# Substitutions in a nanobody directed at UPF0102 protein EZJ44_01970

The site on UPF0102 protein EZJ44_01970, from Actinomycetaceae, posed a mixed chemical problem: a binder had to cover exposed strands bearing both hydrophobic and polar side chains while accommodating an adjacent arginine-rich loop. All structures and effects on binding described here were computed rather than measured.

Target sequence: MSNESYFVETPLVDELLRCSRQDLGRWGEACARRYLENHDFVVYESNWRTRGGELDVIGYDPKREAIVAVEVKTRRRIGAGRPEEAITPAKLQRLRALLVQWVLNSGLHPNKLAIDSVGVHVQTHGYTLQHIKDIV

Starting nanobody (VHH) sequence: ELQLVESGGGLVQAGGSLTVSCAASGDVFGIDAMGWSRQAPGKERELVAEISSVGPPYYADTVKGRFTISRDNAKNTLYLQMNSLKPEDTAMYYCAAETFNPYTGFTTHWGQGTQVTVSG

This is the structural model for those sequences.
């Protein structure tokens, strides 16, 4: 499991501090997608939904030769708490099952599957992004 | 557990300076950002300044240019240098740390606070 942190400037901070929780989440997922594409991931899909659940971002990491589901969490300024569900062991197993389902429907034959986590935190004049690989 | 302990508060005359400190100890892994909030009697807690490991600091408009936040990552210690203090800066100053863990997500940890009183 590895952890990398980045800071990215954006003029949108004031808007992000006021927007809905749903809009903040969509923005955070967009940040994660851009980050992954800038780090050699090939992003296949975002917001894939099934009756059994959903995956935030699905992509391919050539360094690991893996198809990766990336769970994205987004937070405003420090102390602006919100209820977010932890990734419990049961949720982690469900995410992996969903990723297997996506792969079977895709016709792709990856060497590995992985689950990653991305945290996006709104900051002054920008945001920080943390990417934690292989949380399974 | 992550523990945050503030120190350095006290009584100071208007126009004076004061530095408050926050020592982080225990489970310091995963600290994403640290900051200072303050709460005056009868008021809501407000974020004063925030700094992350990789980005520029944030300052509330009411303290910008007078306060400086800094962080010593080797010592896990956060500082707030407060200059040109005004009576309206009187408040309990709370240290906060926000951690990111892939399983629990973002969590905010608070210290017990240190009182700053500016007489004028």
């Amino acid at each position: 499991m590895s952890n990398e942190s980045y800071f990215v400037e954006t003029p949108l901070v004031d808007e992000l501090l006021r927007c809905s929780r749903q809009d903040l989440g969509r923005w955070g997922e967009a940040c994660a997608r851009r980050y992954l594409e800038n780090h050699d991931f090939v992003v296949y899909e975002s917001n894939w939904r099934t009756r059994g659940g959903e995956l935030d971002v699905i992509g391919y990491d050539p360094k690991r030769e893996a198809i990766v589901a990336v769970e994205v969490k987004t937070r405003r300024r420090i102390g602006a708490g919100r209820p977010e569900e932890a990734i419990t062991p049961a949720k982690l197993q469900r995410l992996r099952a969903l990723l297997v389902q996506w792969v079977l429907n895709s016709g792709l034959h990856p060497n590995k599957l992985a689950i990653d986590s991305v945290g996006v935190h709104v900051q002054t004049h920008g945001y920080t992004l943390q990417h934690i690989k292989d949380i399974v | 557990e992550l523990q945050l302990v503030e120190s350095g508060g006290g009584l100071v005359q208007a126009g004076g300076s004061l530095t408050v400190s926050c020592a982080a100890s225990g489970d310091v892994f995963g600290i994403d950002a640290m900051g200072w909030s303050r709460q005056a009697p009868g008021k809501e807690r407000e974020l004063v300044a925030e700094i992350s490991s990789v980005g520029p600091p944030y300052y509330a408009d009411t303290v910008k240019g007078r306060f400086t936040i800094s962080r010593d990552n080797a010592k896990n210690t956060l500082y707030l240098q407060m200059n040109s203090l005004k009576p309206e800066d009187t408040a309990m100053y709370y240290c906060a740390a926000e951690t990111f863990n892939p399983y629990t997500g973002f969590t905010t940890h608070w210290g017990q606070g240190t009182q700053v009183t500016v007489s004028g």

Residues were numbered sequentially along each chain, not by an antibody convention. Each round introduced substitutions into the parent sequence, the best binder up to that point, and was judged against it.

## Round 1: Glu50→Val and Val54→Phe

Predicted binding of the Glu50→Val, Val54→Phe variant showed a large loss relative to the parent sequence. In the binder's CDR2, Glu50 had packed against target Ile78 and hydrogen-bonded to its backbone, while Val54 lay against target Phe7 and Thr128. The variant could not be placed reliably. Valine cannot make that side-chain hydrogen bond, and phenylalanine may have been too bulky at position 54.

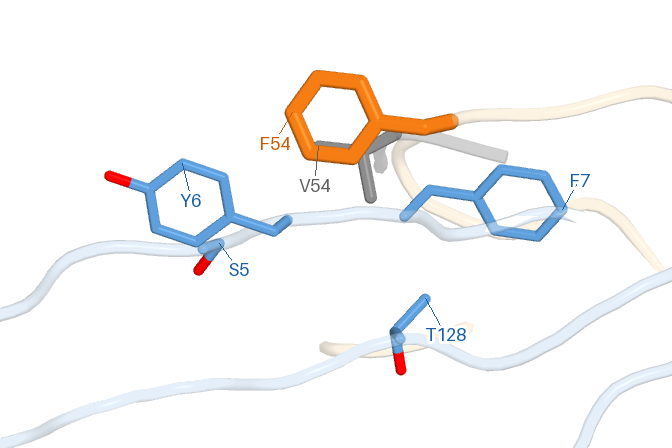
Val54→Phe, with the old side chain in gray, the new one in orange, and target Ser5, Tyr6, Phe7 and Thr128 in blue. Here and below, any dashes link polar atoms that lie close in one sampled model; the description keeps to bonds found in a majority of the models.

## Round 2: Phe100→Trp and Phe106→Asp

For modelled binding, Phe100→Trp with Phe106→Asp was strongly detrimental. Both CDR3 rings had covered the target's strands: Phe100 at Lys73, Val118, Gly119, Gln130 and Ile132, and Phe106 along Lys73 to Arg75 and Gly119 to His121. No dependable complex emerged. Tryptophan may have overfilled one site, while aspartate would have put a poorly solvated charge in the other.

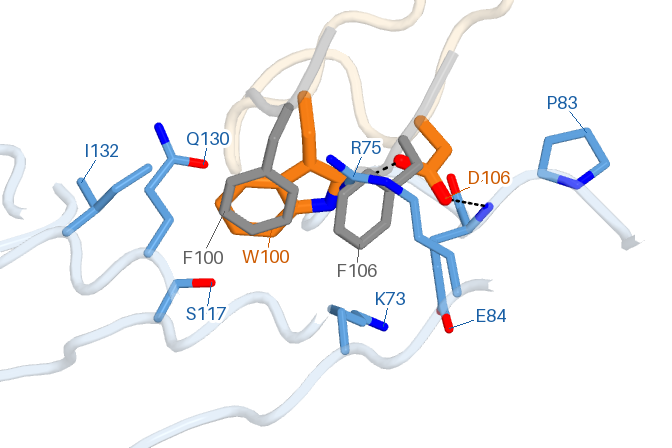
Phe100→Trp and Phe106→Asp, shown with target residues including Lys73, Arg75, Gln130 and Ile132.

## Round 3: Gly55→His and Phe100→Ser

Introducing Gly55→His and Phe100→Ser sharply lowered predicted affinity and left the binding mode uncertain. Gly55 in CDR2 had only grazed target Phe7, whereas Phe100 lay over target Gly119 and Ile132. A glycine in a strand leaves a flat surface that a ring can cover, and serine was probably too small and polar to do so, although the histidine may also have contributed.

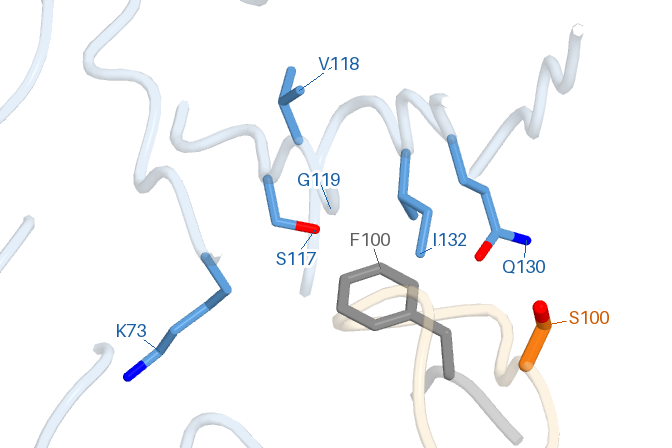
Phe100→Ser, shown with target residues including Val118, Gly119, Gln130 and Ile132.

## Round 4: Ala33→Val and Gly55→Arg

The Ala33→Val, Gly55→Arg variant was dropped, as it was predicted to bind far worse. Ala33 in CDR1 had made only marginal contact with target Ile78, His121 and Gln123, as had Gly55 with target Phe7. Such light contacts did not explain the loss, and the variant gave no trustworthy structure to inspect.

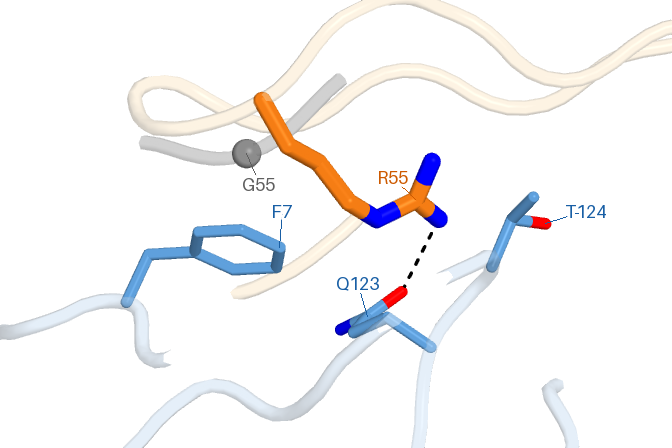
Gly55→Arg, shown with target Phe7, Gln123 and Thr124.

## Round 5: Tyr103→Phe and Gly105→Leu

According to the structural model, Tyr103→Phe with Gly105→Leu greatly decreased binding. Tyr103 in CDR3 had shared a main-chain hydrogen bond with target Ile87, and had both packed against target Ile135 and bonded to its backbone. Gly105 had scarcely reached target Lys73. The variant's placement was unresolved; either the missing hydroxyl or a loop distorted by leucine could have been responsible.

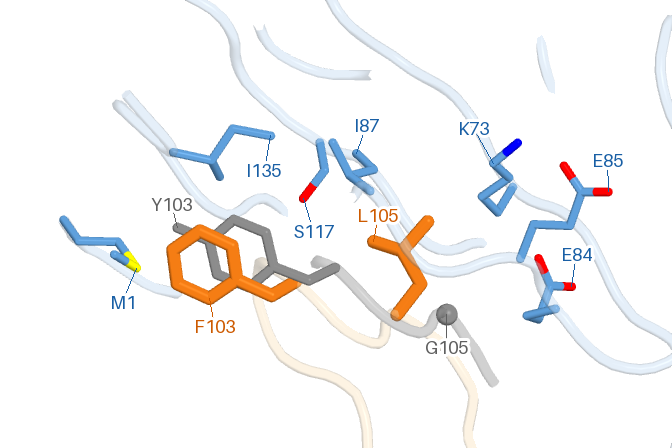
Tyr103→Phe and Gly105→Leu, shown with target residues including Lys73, Ile87 and Ile135.

## Round 6: Gly55→Glu and Tyr103→Phe

Computed binding of the Gly55→Glu, Tyr103→Phe variant was roughly at parity with the parent sequence, which was retained. Phe103 kept the main-chain bond to target Ile87 but lost the contacts with target Ile135, and Glu55 brushed target Thr124 and His125. Binder Val54 gained packing against target Gln123, while binder Pro56 lost its packing against target Phe7. The hydroxyl thus appeared dispensable, making Leu105 the likelier problem in round 5.

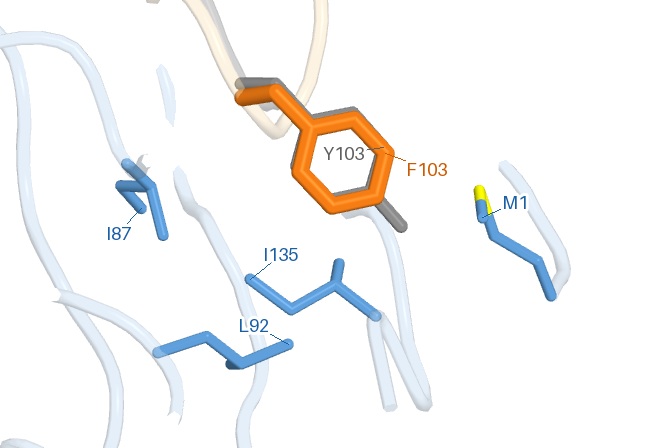
Tyr103→Phe, shown with target Met1, Ile87, Leu92 and Ile135.

## Round 7: Pro56→Tyr and Thr104→Lys

Pro56→Tyr with Thr104→Lys was beneficial for predicted binding, and both were carried forward. Pro56 in CDR2 had rested against target Phe7 alone; Tyr56 kept that contact, reached target Thr124 and His125, and hydrogen-bonded to target Glu9. Position 104 stayed peripheral, with lysine skimming target Glu85 as well as Ala86. In CDR1, Asp32 gained a hydrogen bond to target Gln123 and packing against target Thr128, and Ala33 settled against target Gln123. The contacts pointed to tyrosine, whose ring and hydroxyl suit a partly aromatic, partly polar patch, but its effect was not isolated.

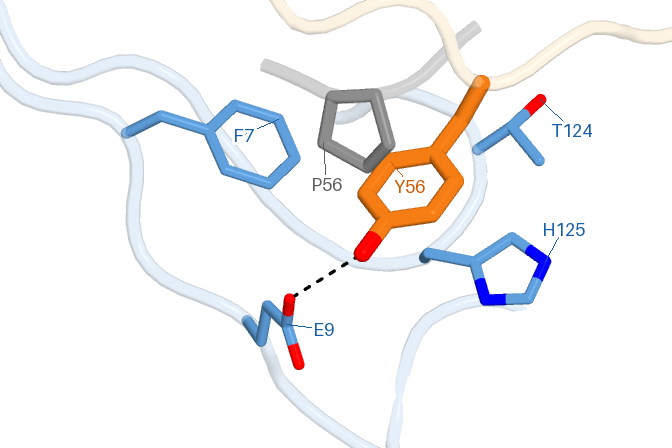
Pro56→Tyr, shown with target Phe7, Glu9, Thr124 and His125.

## Round 8: Glu98→Asp and Asn101→Asp

Introducing Glu98→Asp and Asn101→Asp kept predicted affinity about the same, and the parent sequence stood. Glu98 in CDR3 had formed a salt bridge with target Arg75 and packed against target Arg75, Ile78 and His121. The shorter Asp98 gave up the arginine packing but kept the bridge and hydrogen-bonded to the histidine, plausibly an even trade. Residue 101 remained at the fringe of target Ile132, and binder Tyr103 gained contact with target Met1.

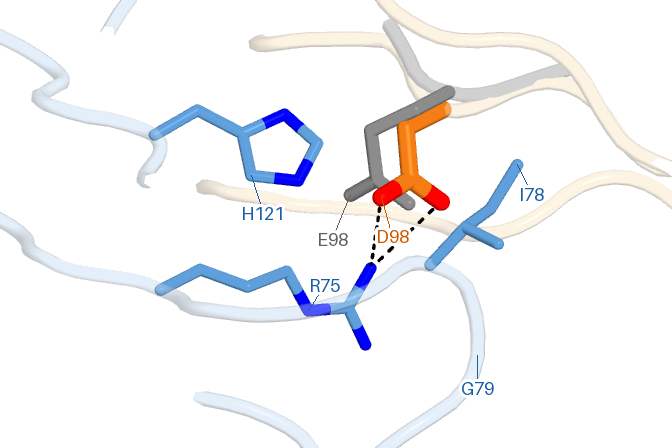
Glu98→Asp, shown with target Arg75, Ile78, Gly79 and His121.

## Round 9: Glu50→Leu and Thr107→Gln

The Glu50→Leu, Thr107→Gln variant was discarded, with much weaker expected binding. In the parent sequence, Glu50 formed a salt bridge with target Arg77 and bonded to the backbone of target Ile78, while Thr107 hardly met target Arg75. No reliable arrangement was found. As in round 1, an aliphatic residue at position 50 could supply neither polar interaction, a likely cause of the loss.

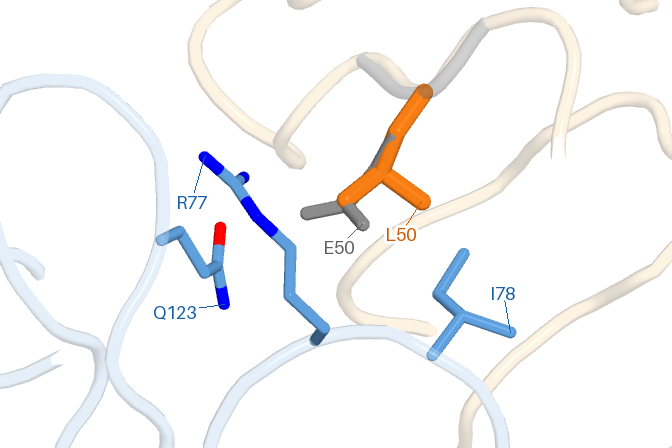
Glu50→Leu, laid onto the earlier design's pose, with target Arg77, Ile78 and Gln123.

## Round 10: Ala33→Val, Tyr103→Phe and Thr107→Pro

In the model, Ala33→Val, Tyr103→Phe and Thr107→Pro left binding essentially unaffected, and they were not adopted. Val33 added target His121 to alanine's contacts, and Phe103 stayed against target Ile135. The main-chain bond to target Ile87 passed from binder residue 103 to Pro102, and Pro107 made no lasting contact. Binder Glu98 gained a hydrogen bond to target His121, but binder Thr108 lost one to target Arg75, so gains and losses apparently cancelled. Tolerance of Val33 suggested that Arg55 had been the liability in round 4.

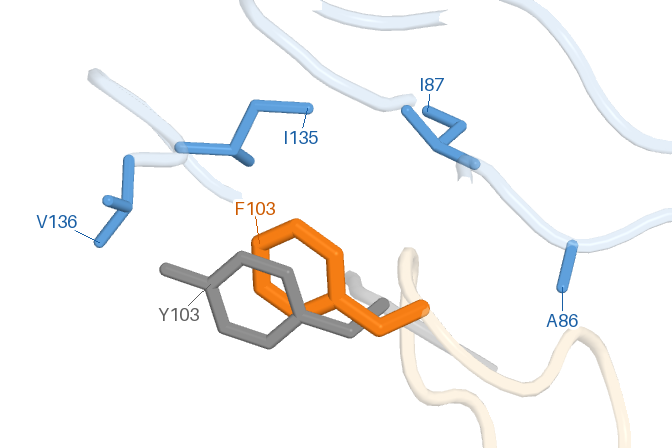
Tyr103→Phe, shown with target Ala86, Ile87, Ile135 and Val136.

## Round 11: Tyr56→Val and Phe106→Glu

Modelled binding of the Tyr56→Val, Phe106→Glu variant fell far below that of the parent sequence, and no well-defined complex resulted. Valine could not reproduce the hydrogen bond from Tyr56 to target Glu9. Phe106 had lain against target Lys73 and Arg75, but also along target Gly119 to His121, so a complementary charge may have been a poor exchange for a ring.

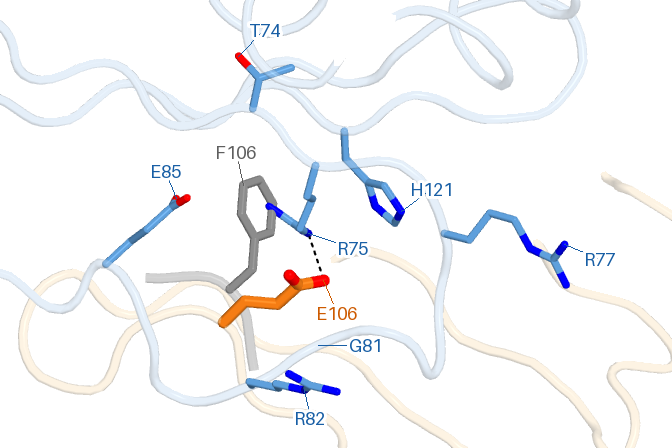
Phe106→Glu, shown with target residues including Thr74, Arg75, Arg77 and His121.

## Round 12: Gly30→Leu and Glu98→Arg

Gly30→Leu with Glu98→Arg was severely detrimental to computed binding. Gly30 in CDR1 had only skirted target Gln130, whereas Glu98 had paired with target Arg75. The variant's orientation was uncertain, but the charge reversal would have set two arginines face to face, making repulsion the simplest explanation.

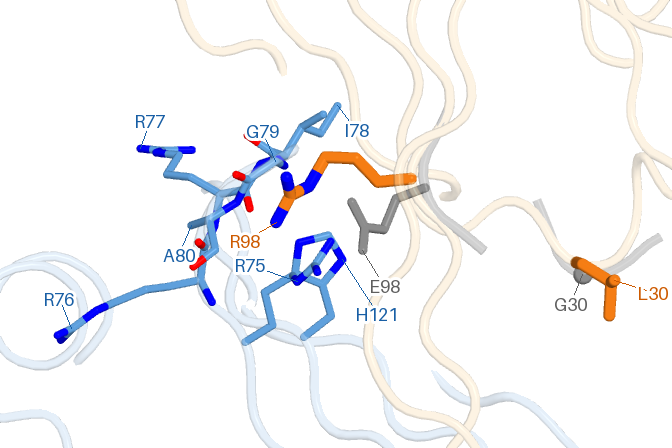
Gly30→Leu and Glu98→Arg, laid onto the earlier design's pose, with target Arg75 to Ala80 and His121.

## Round 13: Tyr56→His and Phe106→Val

Introducing Tyr56→His and Phe106→Val greatly lowered expected affinity, and the variant could not be positioned with confidence. Histidine may have been too short to reach target Glu9 as tyrosine had, and valine probably covered less of the target surface between Lys73 and His121. The two effects could not be separated.

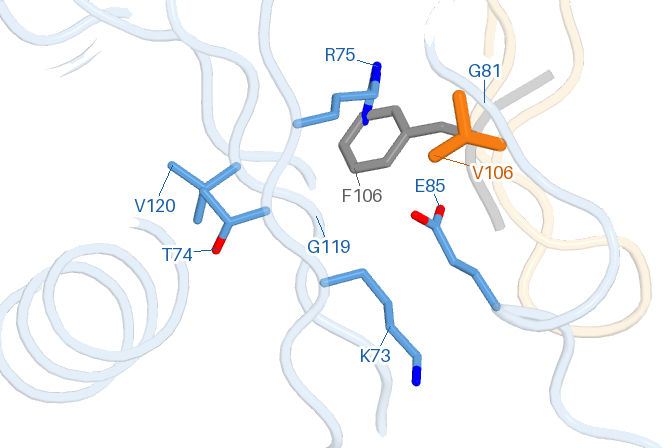
Phe106→Val, shown with target residues including Lys73, Arg75, Gly119 and Val120.

## Round 14: Ser52→Thr and Phe106→Met

The Ser52→Thr, Phe106→Met variant was rejected, being predicted to bind much more weakly. Ser52 in CDR2 had sat against target Gln123, where an added methyl group might have caused crowding. Methionine preserved hydrophobicity at position 106 but lacked the flat, rigid face that had covered the target's strands. Without a credible complex, both readings remained tentative.

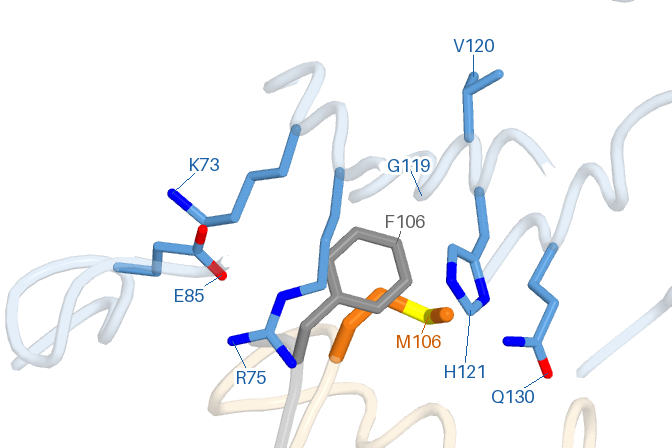
Phe106→Met, laid onto the earlier design's pose, with target residues including Lys73, Arg75 and His121.

## Round 15: Tyr56→Pro and Phe100→Leu

According to the model, Tyr56→Pro with Phe100→Leu decreased binding by a wide margin and left its geometry undetermined. The reversion removed the side chain that had reached target Glu9, Thr124 and His125. Because proline had supported a defined complex in the starting design, suspicion fell more on leucine, whose branched shape may have fitted poorly over target Ser117 to Gly119.

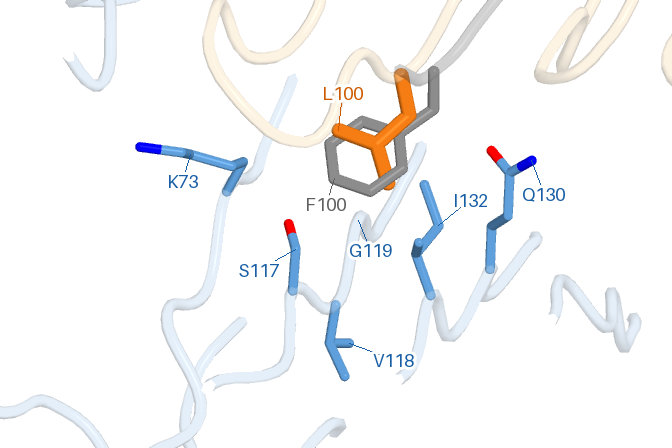
Phe100→Leu, shown with target Lys73, Ser117 to Gly119, Gln130 and Ile132.

## Round 16: Glu98→Asp, Tyr103→Phe and Thr107→Pro

Predicted binding of the Glu98→Asp, Tyr103→Phe, Thr107→Pro variant showed a gain over the parent sequence, and all three were carried forward. Asp98 retained only the salt bridge with target Arg75. Phe103 packed against target Ile87 as well as Ile135, and Pro107, unlike the threonine, lay against target Ile78. Binder Pro102 took over the main-chain bond to target Ile87. In exchange, binder Phe100 lost contact with target Lys73 and Ser117, and binder Thr108 its bond to target Arg75. Each substitution had already appeared in a neutral variant, so the benefit probably arose jointly, through a reseating of CDR3 on the target's isoleucines.

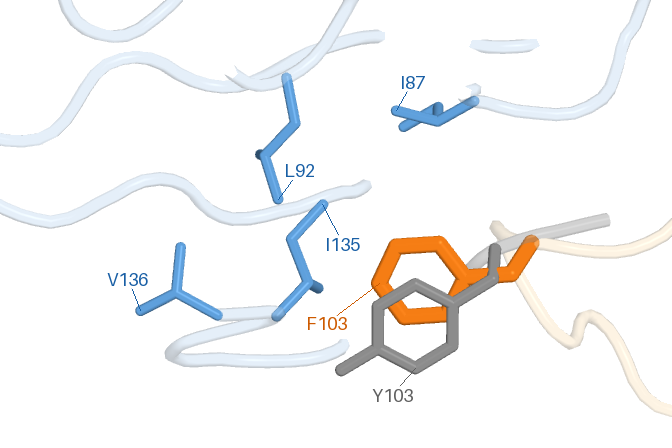
Tyr103→Phe, shown with target Ile87, Leu92, Ile135 and Val136.

## Round 17: Tyr56→Pro and Phe106→Glu

For predicted binding, Tyr56→Pro with Phe106→Glu was highly detrimental. In the new parent sequence, Phe106 lay along target Arg75 to Ile78 and against target His121, while Tyr56 still bonded to target Glu9. The variant had no convincing bound structure. Even beside these arginines, an added carboxylate apparently could not offset the removal of both rings.

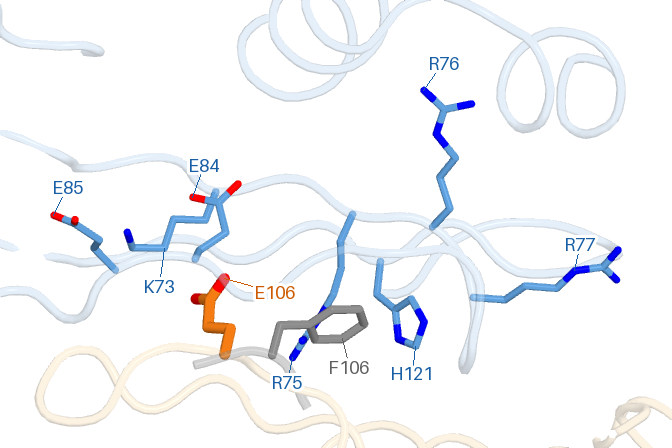
Phe106→Glu, shown with target residues including Arg75, Arg76, Arg77 and His121.

## Round 18: Ala33→Val and Asn101→Asp

Introducing Ala33→Val and Asn101→Asp raised predicted affinity, and both were kept. Val33, like alanine, only brushed target Ile78, His121 and Gln123, and residue 101 had no persistent contact before or after, so local contacts did not explain the gain. Elsewhere, framework Arg45 and Trp110 gained packing against target Ala80 and Ile78, respectively, and binder Glu50 shifted its packing from target Ile78 to Arg77, suggesting a small repositioning of the binder.

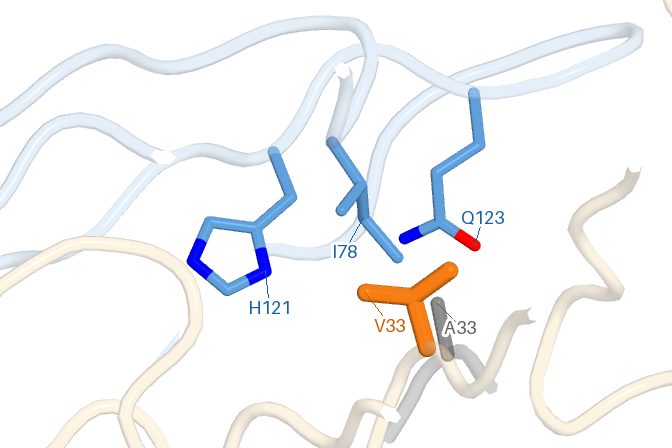
Ala33→Val, shown with target Ile78, His121 and Gln123.

## The final design and the preferences of the site

The round 18 variant was the best overall, with a confidently modelled interface and far better predicted binding than the starting design. It carried Ala33→Val, Pro56→Tyr, Glu98→Asp, Asn101→Asp, Tyr103→Phe, Thr104→Lys and Thr107→Pro.

Final sequence: ELQLVESGGGLVQAGGSLTVSCAASGDVFGIDVMGWSRQAPGKERELVAEISSVGYPYYADTVKGRFTISRDNAKNTLYLQMNSLKPEDTAMYYCAADTFDPFKGFPTHWGQGTQVTVSG

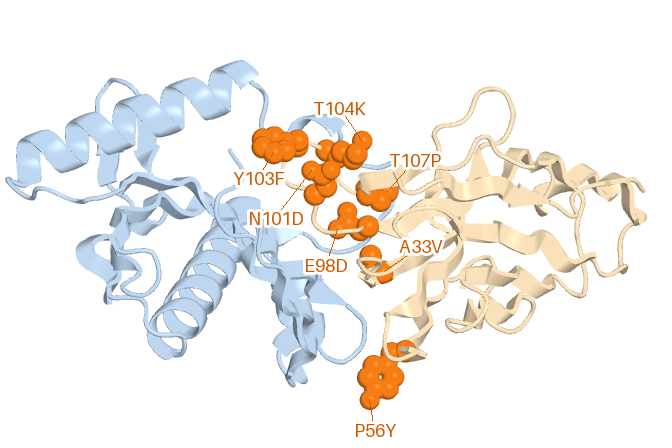
The final complex, with the target in pale blue, the binder in pale orange, and side chains that differ from the start as orange spheres.

The predictions favored aromatic side chains across the site. Binder Phe100 covered target Gly119, His121, Thr128 and Gln130; Phe106 lined the target's arginine-rich loop; Phe103 met target Ile87, Leu92 and Ile135; and Tyr56 combined packing against target Phe7 with a hydrogen bond to target Glu9. They also favored precisely placed carboxylates, with Glu50 opposite target Arg77 and Asp98 opposite target Arg75. Binder Asp32, never varied, bonded to target His121, Gln123 and Thr128, while binder Pro107 and Trp110 gave target Ile78 nonpolar cover and Pro102 paired with the backbone of target Ile87.

The predictions disfavored variants that replaced Phe100 or Phe106, even with other hydrophobic residues, made position 50 aliphatic, or reversed the charge at position 98. Each such change came with a second substitution, so individual blame remained an inference, best supported at positions 100 and 106, where every replacement accompanied a large predicted loss.